Side-chain swaps in a minibinder against the ribonuclease P protein

The target was the protein component of ribonuclease P, the enzyme that trims the 5′ ends of precursor tRNAs. The site spanned helices, strands and loops, and mixed many arginines and lysines with nonpolar side chains. All structures and binding effects described here were predicted by computer, and none was measured at the bench.

Target sequence: MLPAPHRLRDAGQYRAVLRNRRSGRAGGSLLVVQMIDADASGLAHPERVGPRVGFVVSKAVGNAVVRSRTKRVLRHLVRDELPRLDPSLDIVVRANPAIAGAGTDAVRAELQRMLTKAHKRIRTDDGVPRETASAGAER

Starting binder, 92 residues: DIPYTPEEYEFIGIVILMEVLLETELDSFQKWYEENTGKPISYFETFTPEGIKAFIEFREAQGLPNELGKASDYSQEEFEEMSRLYQILLSQ

Modelled complex:
């Protein structure tokens, strides 16, 4: 279960990510990650305790049982990533319909790749992708 | 794989936000829609051009925040584009 301080809680928080022109977005066959840096977007919150994540699992993924299981898997996998995510991030993870037939290891691998790619794609100036800390650490 | 234009990304954001809102608003929207048109509407019919417009109008009629904008902000062609992009999202 993803702890309450790490959850997007209302539609306004989802909108702030989903409709932000500076968001970073990356996706594969199983899921799409879209995120903003709330500090760089002027949305800083002094009460923030770390990254916040919301999930979108469309009815196209399956019935209620399949969607509930998909949400549980994604929450678990994202919880494992929280220590490595910048605390200022607001993130939306959307499941693609193909996720219903995927194994957890495949979902984990794609989630990790998409988090890294989406983070690099966050725009701090119009049209300029964000430089990542991991890119700097490799050099 | 194919990059979307900035306008297409904006419309994708709208339809994904509709998926979020409908998690809690679907039942009240369906009741409102039937009361106002005499016809039921399904979850997936909400993502037709007419369905998208109707859902935005429902939220306006209920005094809910303009998270999706106003129905008058969009042309018929823009509702059609939102619906087309949603069909692409379904096929992924």
């Amino acid at each position: 279960m993803l702890p309450a301080p790490h959850r997007l809680r209302d539609a306004g928080q989802y909108r702030a990510v989903l409709r932000n022109r500076r968001s970073g977005r990356a996706g594969g066959s199983l899921l799409v990650v879209q995120m903003i840096d709330a500090d760089a977007s002027g949305l800083a919150h002094p009460e923030r305790v770390g990254p916040r994540v919301g999930f979108v699992v469309s009815k196209a993924v399956g019935n209620a049982v399949v969607r509930s299981r998909t949400k549980r898997v994604l929450r678990h996998l994202v919880r494992d990533e929280l220590p490595r995510l910048d605390p200022s991030l607001d993130i939306v993870v959307r499941a693609n319909p193909a996720i219903a037939g995927a194994g957890t290891d495949a979902v984990r691998a794609e989630l990790q790749r998409m988090l890294t790619k989406a983070h690099k794609r966050i725009r701090t100036d119009d049209g300029v992708p964000r430089e990542t800390a991991s890119a700097g650490a490799e050099r | 794989d194919i990059p979307y234009t900035p306008e297409e990304y904006e419309f994708i954001g709208i339809v994904i936000l509709m998926e979020v809102l409908l998690e809690t608003e679907l039942d009240s929207f369906q009741k409102w829609y039937e009361e106002n048109t005499g016809k039921p509407i399904s979850y997936f019919e909400t993502f037709t051009p007419e369905g998208i417009k109707a859902f935005i109008e429902f939220r306006e009629a209920q005094g809910l925040p303009n998270e999706l904008g106003k129905a008058s902000d969009y042309s018929q062609e823009e509702f059609e584009e939102m619906s087309r992009l949603y069909q692409i999202l379904l096929s992924q």

The starting binder met the site mainly through its first helix. There Ile16, Leu17 and Val20 covered a patch formed by the target's Tyr14, Leu18 and Val56, while Glu10, Glu19 and Glu23 paired with the target's Arg19, Arg94 and Lys71, respectively. Each variant carried one swap and was compared with the incumbent, the best design up to that point.

Y9W was predicted to bind far worse than the starting design. The binder's Tyr9, in the first helix, had rested against the target's Arg25. With tryptophan there was no reliable model of the complex, so the contacts could not explain the loss.

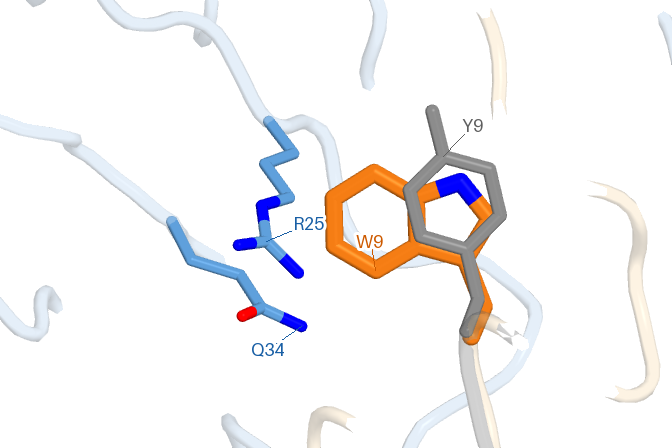
Y9W laid onto the earlier pose near target Arg25 and Gln34, with the old side chain gray, the new one orange and target residues blue. The close-ups each come from a single predicted structure, whose polar contacts are dashed; some don't hold up in repeat predictions, and the text doesn't count them.

L26I underperformed in silico. Leu26, in the binder's first helix, had only grazed the target's Lys59. Isoleucine made no lasting contact, and the salt bridge from binder Glu10 to target Arg19 disappeared. Branching nearer the backbone may have disturbed the seating of the helix.

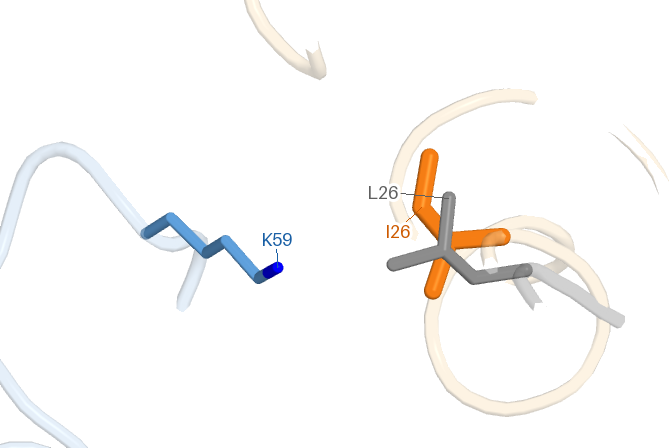
L26I beside target Lys59.

L89M was predicted to be very harmful. Leu89, in the binder's fourth helix, had lain against the target's Arg94, and methionine left the docking uncertain. A compact, branched side chain may have supported that arginine better than a flexible one.

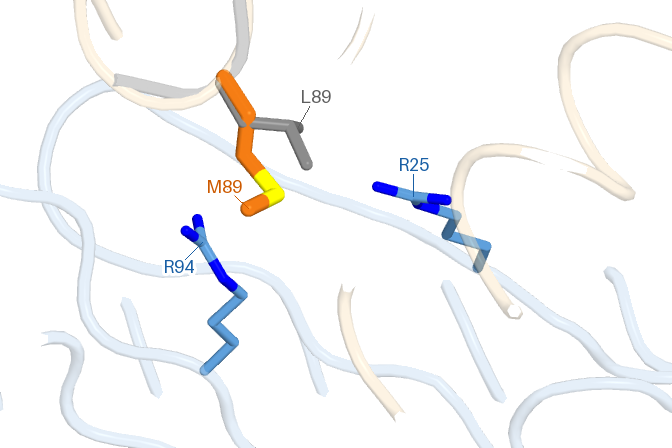
L89M laid onto the earlier pose, with target Arg25 and Arg94.

With P6V, predicted affinity fell steeply. The binder's Pro6 had merely brushed the target's Arg21, yet valine yielded no trustworthy complex. So light a contact suggested that proline mattered more for shaping the start of the first helix.

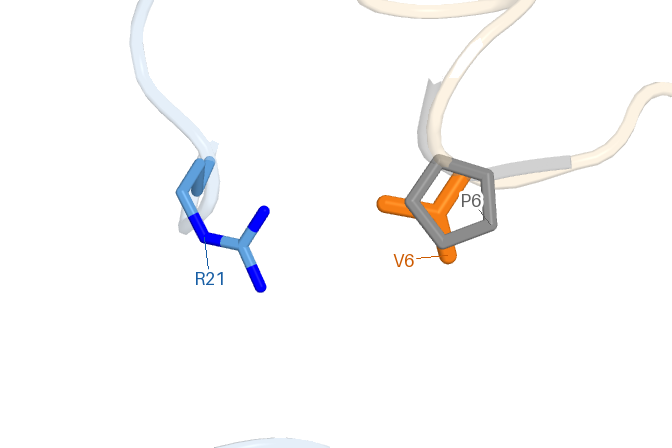
P6V laid onto the earlier pose, with target Arg21.

F44H was predicted to bind better and became the incumbent. Phe44, in the binder's second helix, had leaned on the target's Lys59 and Ala60, whereas histidine held no steady contact. The contacts did not account for the gain, though a polar residue may have suited this edge of the interface better.

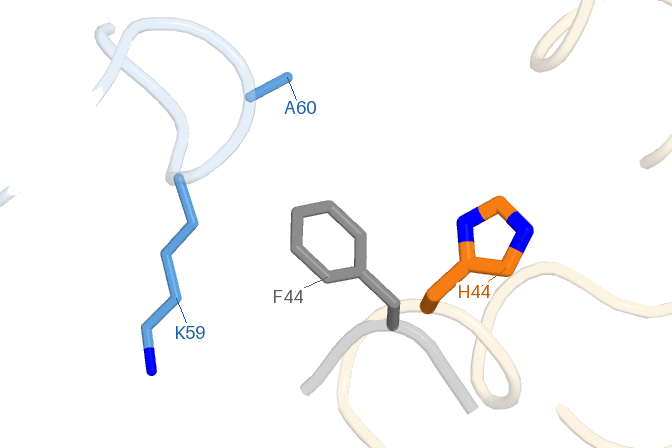
F44H with target Lys59 and Ala60.

G69Y was far inferior by the score. Gly69, in a binder loop, had scarcely reached the target's Arg19. Tyrosine lay against both Arg15 and Arg19 of the target and hydrogen-bonded to Arg15. The added contacts did not pay, perhaps because the loop needed a backbone shape that glycine adopts more easily.

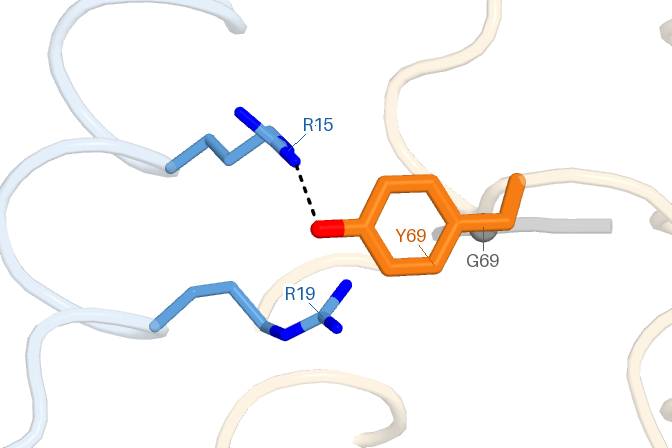
G69Y with target Arg15 and Arg19.

Predicted affinity dropped sharply with Y43F. Tyr43, in the binder's second helix, had sat against the target's Lys59. Phenylalanine lost that contact, the binder shifted, and its Glu10 parted from target Arg19. The rings differ only by a hydroxyl, so that group presumably helped hold the arrangement, although no hydrogen bond from it to the target was seen.

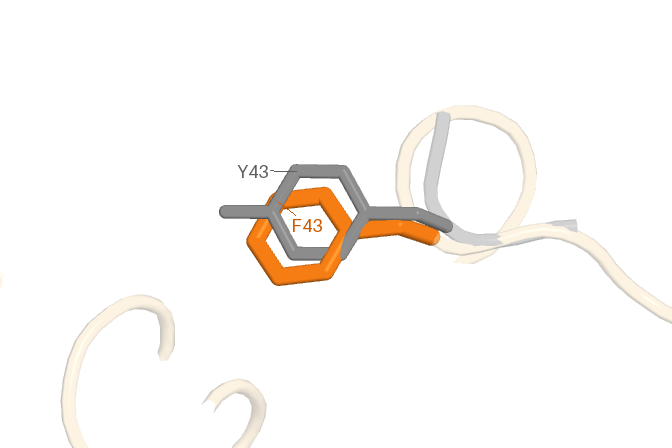
Y43F, with the old binder laid onto the new pose and no target residue close enough to draw.

E10D outperformed the incumbent in silico and was carried forward alongside F44H. In the binder's first helix, Glu10 had formed a salt bridge with the target's Arg19. The shorter aspartate paired instead with target Arg21 and Arg25. The binder's N-terminal stretch also engaged: Ile2 made a backbone-to-backbone hydrogen bond with target Gly27 and touched Gly28, and the backbone of Pro6 bonded to target Arg25. Keeping the charge while shortening its reach seemed to seat this end of the binder more closely.

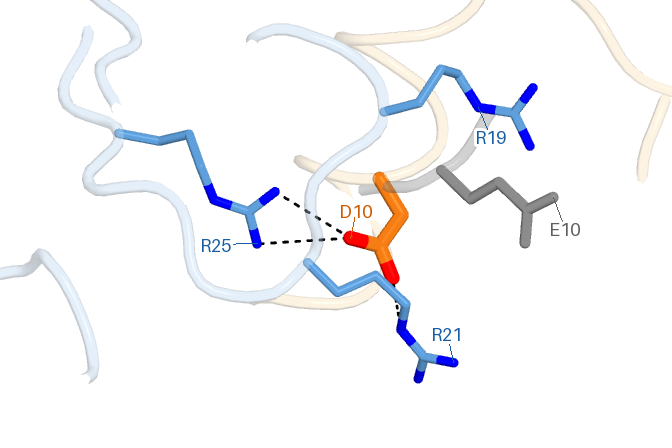
E10D with target Arg19, Arg21 and Arg25.

L68Y was predicted to bind much worse. Both side chains at this binder loop position only skimmed the target's Arg19, but with tyrosine the whole binder moved. Its Asp10 and Glu23 gained salt bridges to target Arg19 and Lys71, and its Glu67 reached target Ala11, while the new contacts of Ile2 and Pro6 were lost. The gains apparently could not replace that N-terminal grip.

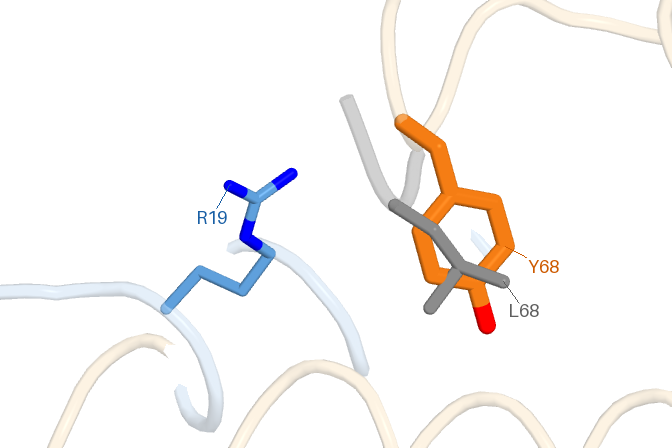
L68Y beside target Arg19.

L26D underperformed badly in silico. In the incumbent, binder Leu26 rested on the target's Lys59. Aspartate formed no salt bridge with that lysine, the binder changed position, and its Ile2 and Pro6 contacts vanished. Together with L26I, this suggested that leucine's particular shape mattered here.

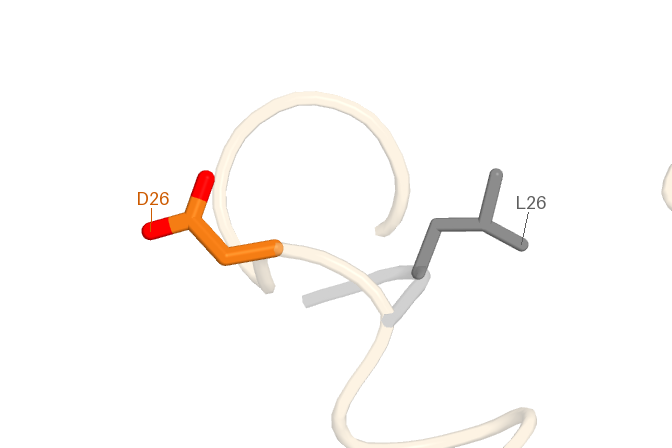
L26D, with the old binder laid onto the new pose and no target residue near enough to draw.

Y9W, now made alongside F44H + E10D, was superior by the score and became the incumbent. Binder Tyr9 had covered the target's Arg25 and Ala26 and hydrogen-bonded to the backbone of Gly27. Tryptophan gave up that bond but extended its larger ring to target Val32. The gain came despite binder Pro6 losing its bond to target Arg25 and binder Glu19 leaving target Ser58. Since the same swap had failed in the starting design, the intervening changes had probably positioned the helix so that the ring could fit.

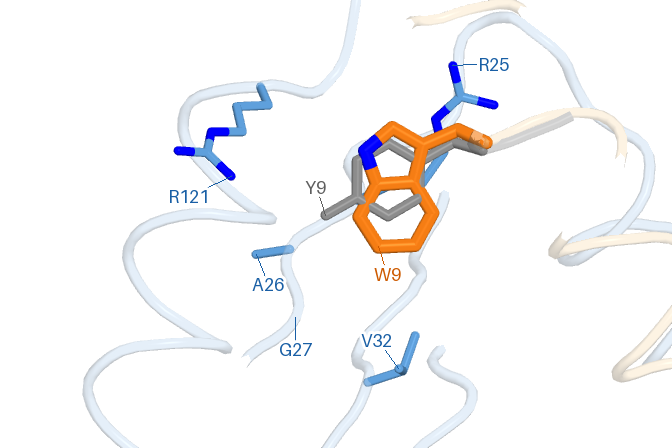
Y9W with target Arg25, Ala26, Gly27, Val32 and Arg121.

L90A was predicted to be harmless but brought no gain, so it was not kept. Leu90, in the binder's fourth helix, had touched the target's Ala60, while alanine only grazed target Ala60, Arg94 and Pro97. Binder Glu19 traded its contact with target Val56 for a hydrogen bond to Ser58, and binder Ile16 left target Val32. Leucine's bulk appeared dispensable.

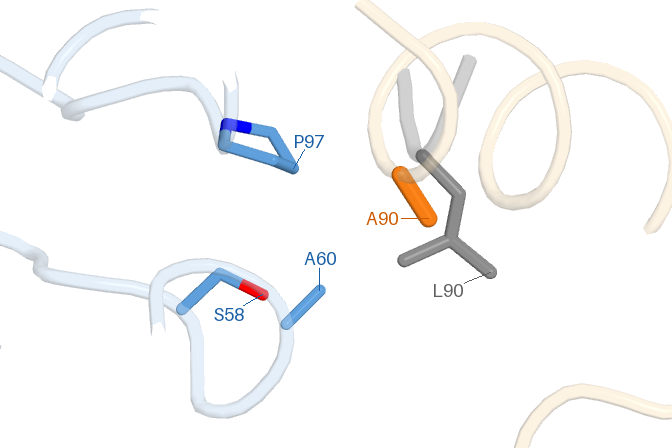
L90A with target Ser58, Ala60 and Pro97.

E67L left predicted affinity about level, and the incumbent stayed. Glu67, in a binder loop, had formed a salt bridge with the target's Arg15. Leucine gave that up but still lay along Arg15, reached target Ala11 and kept the backbone hydrogen bond to target Arg19. Nonpolar contact may have made up for the missing charge.

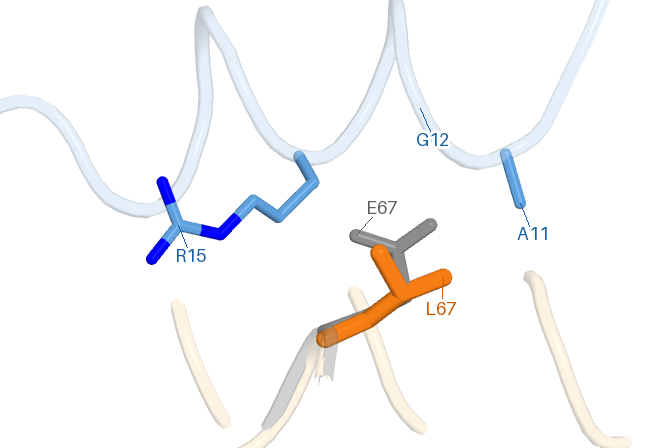
E67L with target Ala11, Gly12 and Arg15.

W9E was predicted to be severely harmful. The binder's Trp9 had spread over the target's Arg25, Ala26 and Val32, and glutamate gave no dependable complex. Even beside an arginine, an acid was apparently no substitute for a broad ring on this partly nonpolar strand surface.

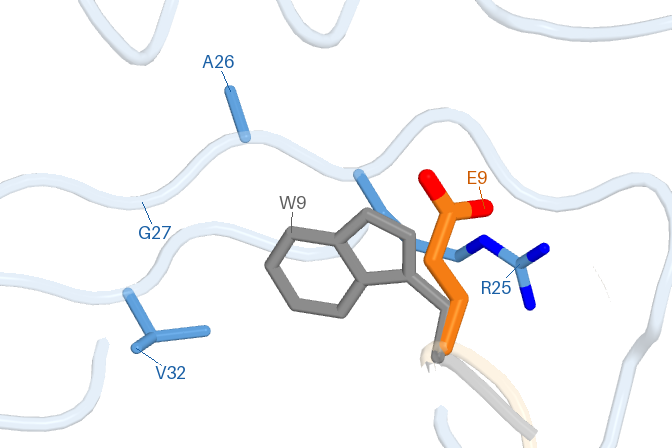
W9E laid onto the earlier pose, with target Arg25, Ala26, Gly27 and Val32.

V20L was predicted to bind far worse. Val20, in the binder's first helix, had fitted against the target's Tyr14, and leucine left no credible docking. This central spot probably lacked room for a longer side chain.

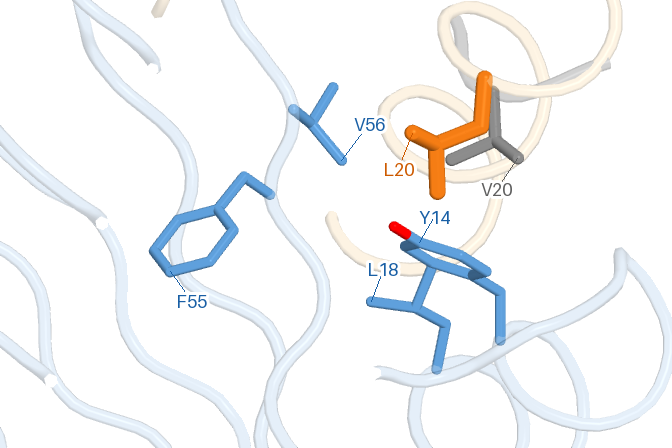
V20L laid onto the earlier pose, with target Tyr14, Leu18, Phe55 and Val56.

I14Q tied with the incumbent in silico and was set aside. Ile14, in the binder's first helix, had lain against the target's Arg19, while glutamine only brushed target Leu18 and Arg19. Binder Glu67 gained a backbone hydrogen bond to target Arg15, and binder Ile16 lost target Val32. The position seemed to tolerate a polar group.

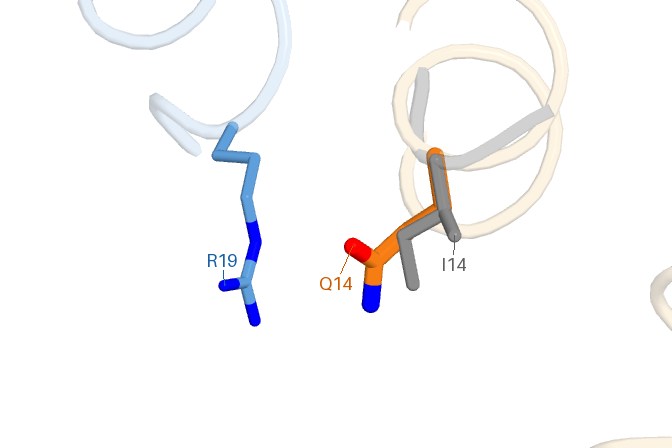
I14Q beside target Arg19.

I14A also made little difference to predicted affinity and was not adopted. Alanine still touched the target's Arg19, and the other contacts held, suggesting that most of the isoleucine side chain contributed little.

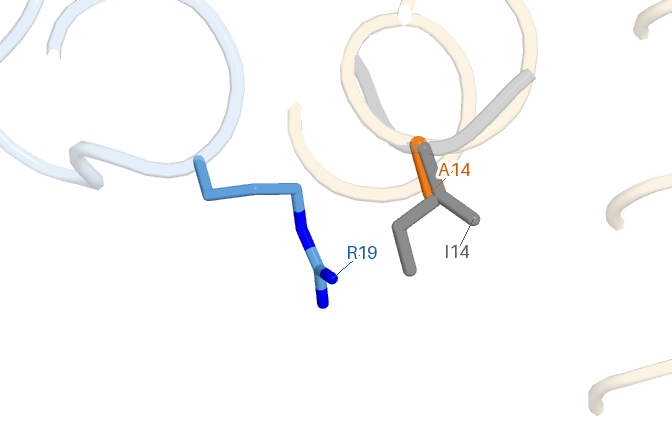
I14A beside target Arg19.

H44E was neutral by the score, so histidine remained. The binder's His44 had made only glancing contact with the target's Lys59, and glutamate formed no steady pairing with it. This fitted the idea that the earlier gain came from removing phenylalanine rather than from anything specific to histidine.

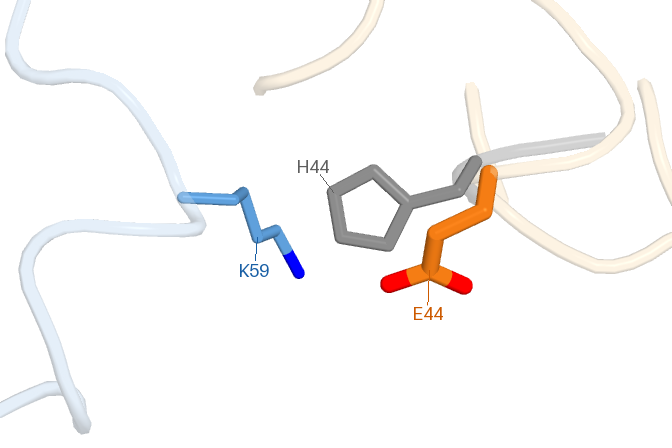
H44E beside target Lys59.

L90Y was predicted to bind about as well as the incumbent and was not retained. Tyrosine kept leucine's contact with the target's Ala60 and added Pro97. Binder Leu26 and His44 settled against target Lys59 and Ala60, respectively, and binder Glu19 moved from target Val56 to Ser58. With alanine and tyrosine both neutral, size seemed to matter little here.

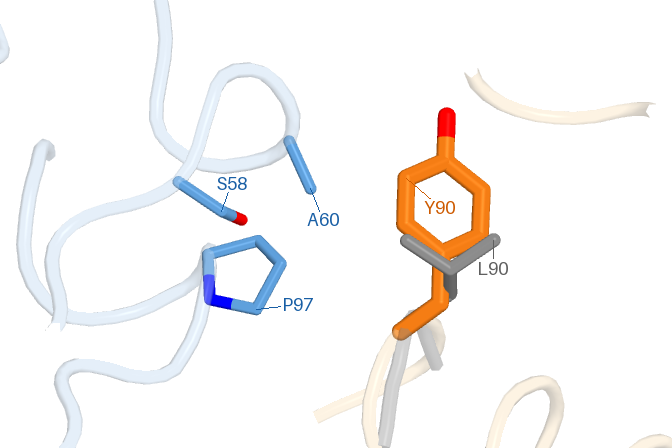
L90Y with target Ser58, Ala60 and Pro97.

The best design overall was Y9W + E10D + F44H, which gave a confidently modelled interface and was predicted to bind far better than the start.

Final binder: DIPYTPEEWDFIGIVILMEVLLETELDSFQKWYEENTGKPISYHETFTPEGIKAFIEFREAQGLPNELGKASDYSQEEFEEMSRLYQILLSQ

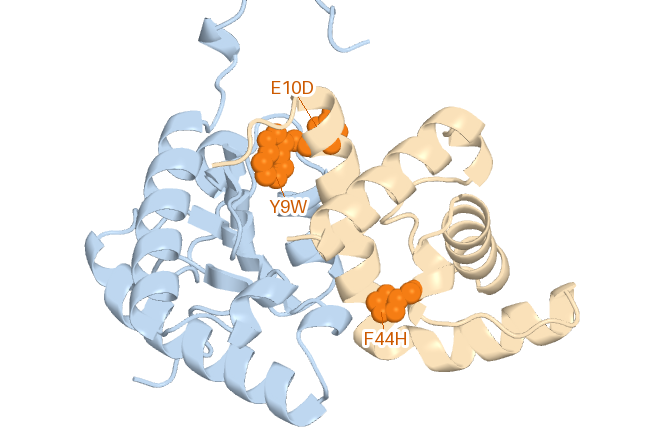
The whole final complex, with the target pale blue, the binder pale orange and the side chains that differ from the start as orange spheres.

For this target, the predictions favored a helix with a nonpolar center and acidic side chains around it. Binder Ile16, Leu17 and Val20 covered the patch around target Tyr14, Leu18 and Val56, and of these only Val20 was varied, faring much better than leucine. Binder position 10 favored a short acid between target Arg21 and Arg25. Position 9 favored tryptophan over target Arg25, Ala26 and Val32, but only with Asp10 and His44 present. Binder Glu19, Glu23 and Asp1 paired with target Arg94, Lys71 and Lys117/Arg121, respectively, and binder Ile2 bonded to the target backbone at Gly27, though none of these was tested by a swap.

Around that core, the predictions favored keeping binder Pro6, Leu26, Tyr43, Leu68, Gly69 and Leu89, and a polar residue rather than phenylalanine at 44. Binder positions 14, 67 and 90 tolerated the alternatives tried. The changes to avoid were tyrosine at loop positions 68 and 69, extra length at 20, and acids in place of the packing side chains at 9 and 26, even with a positive target residue close by.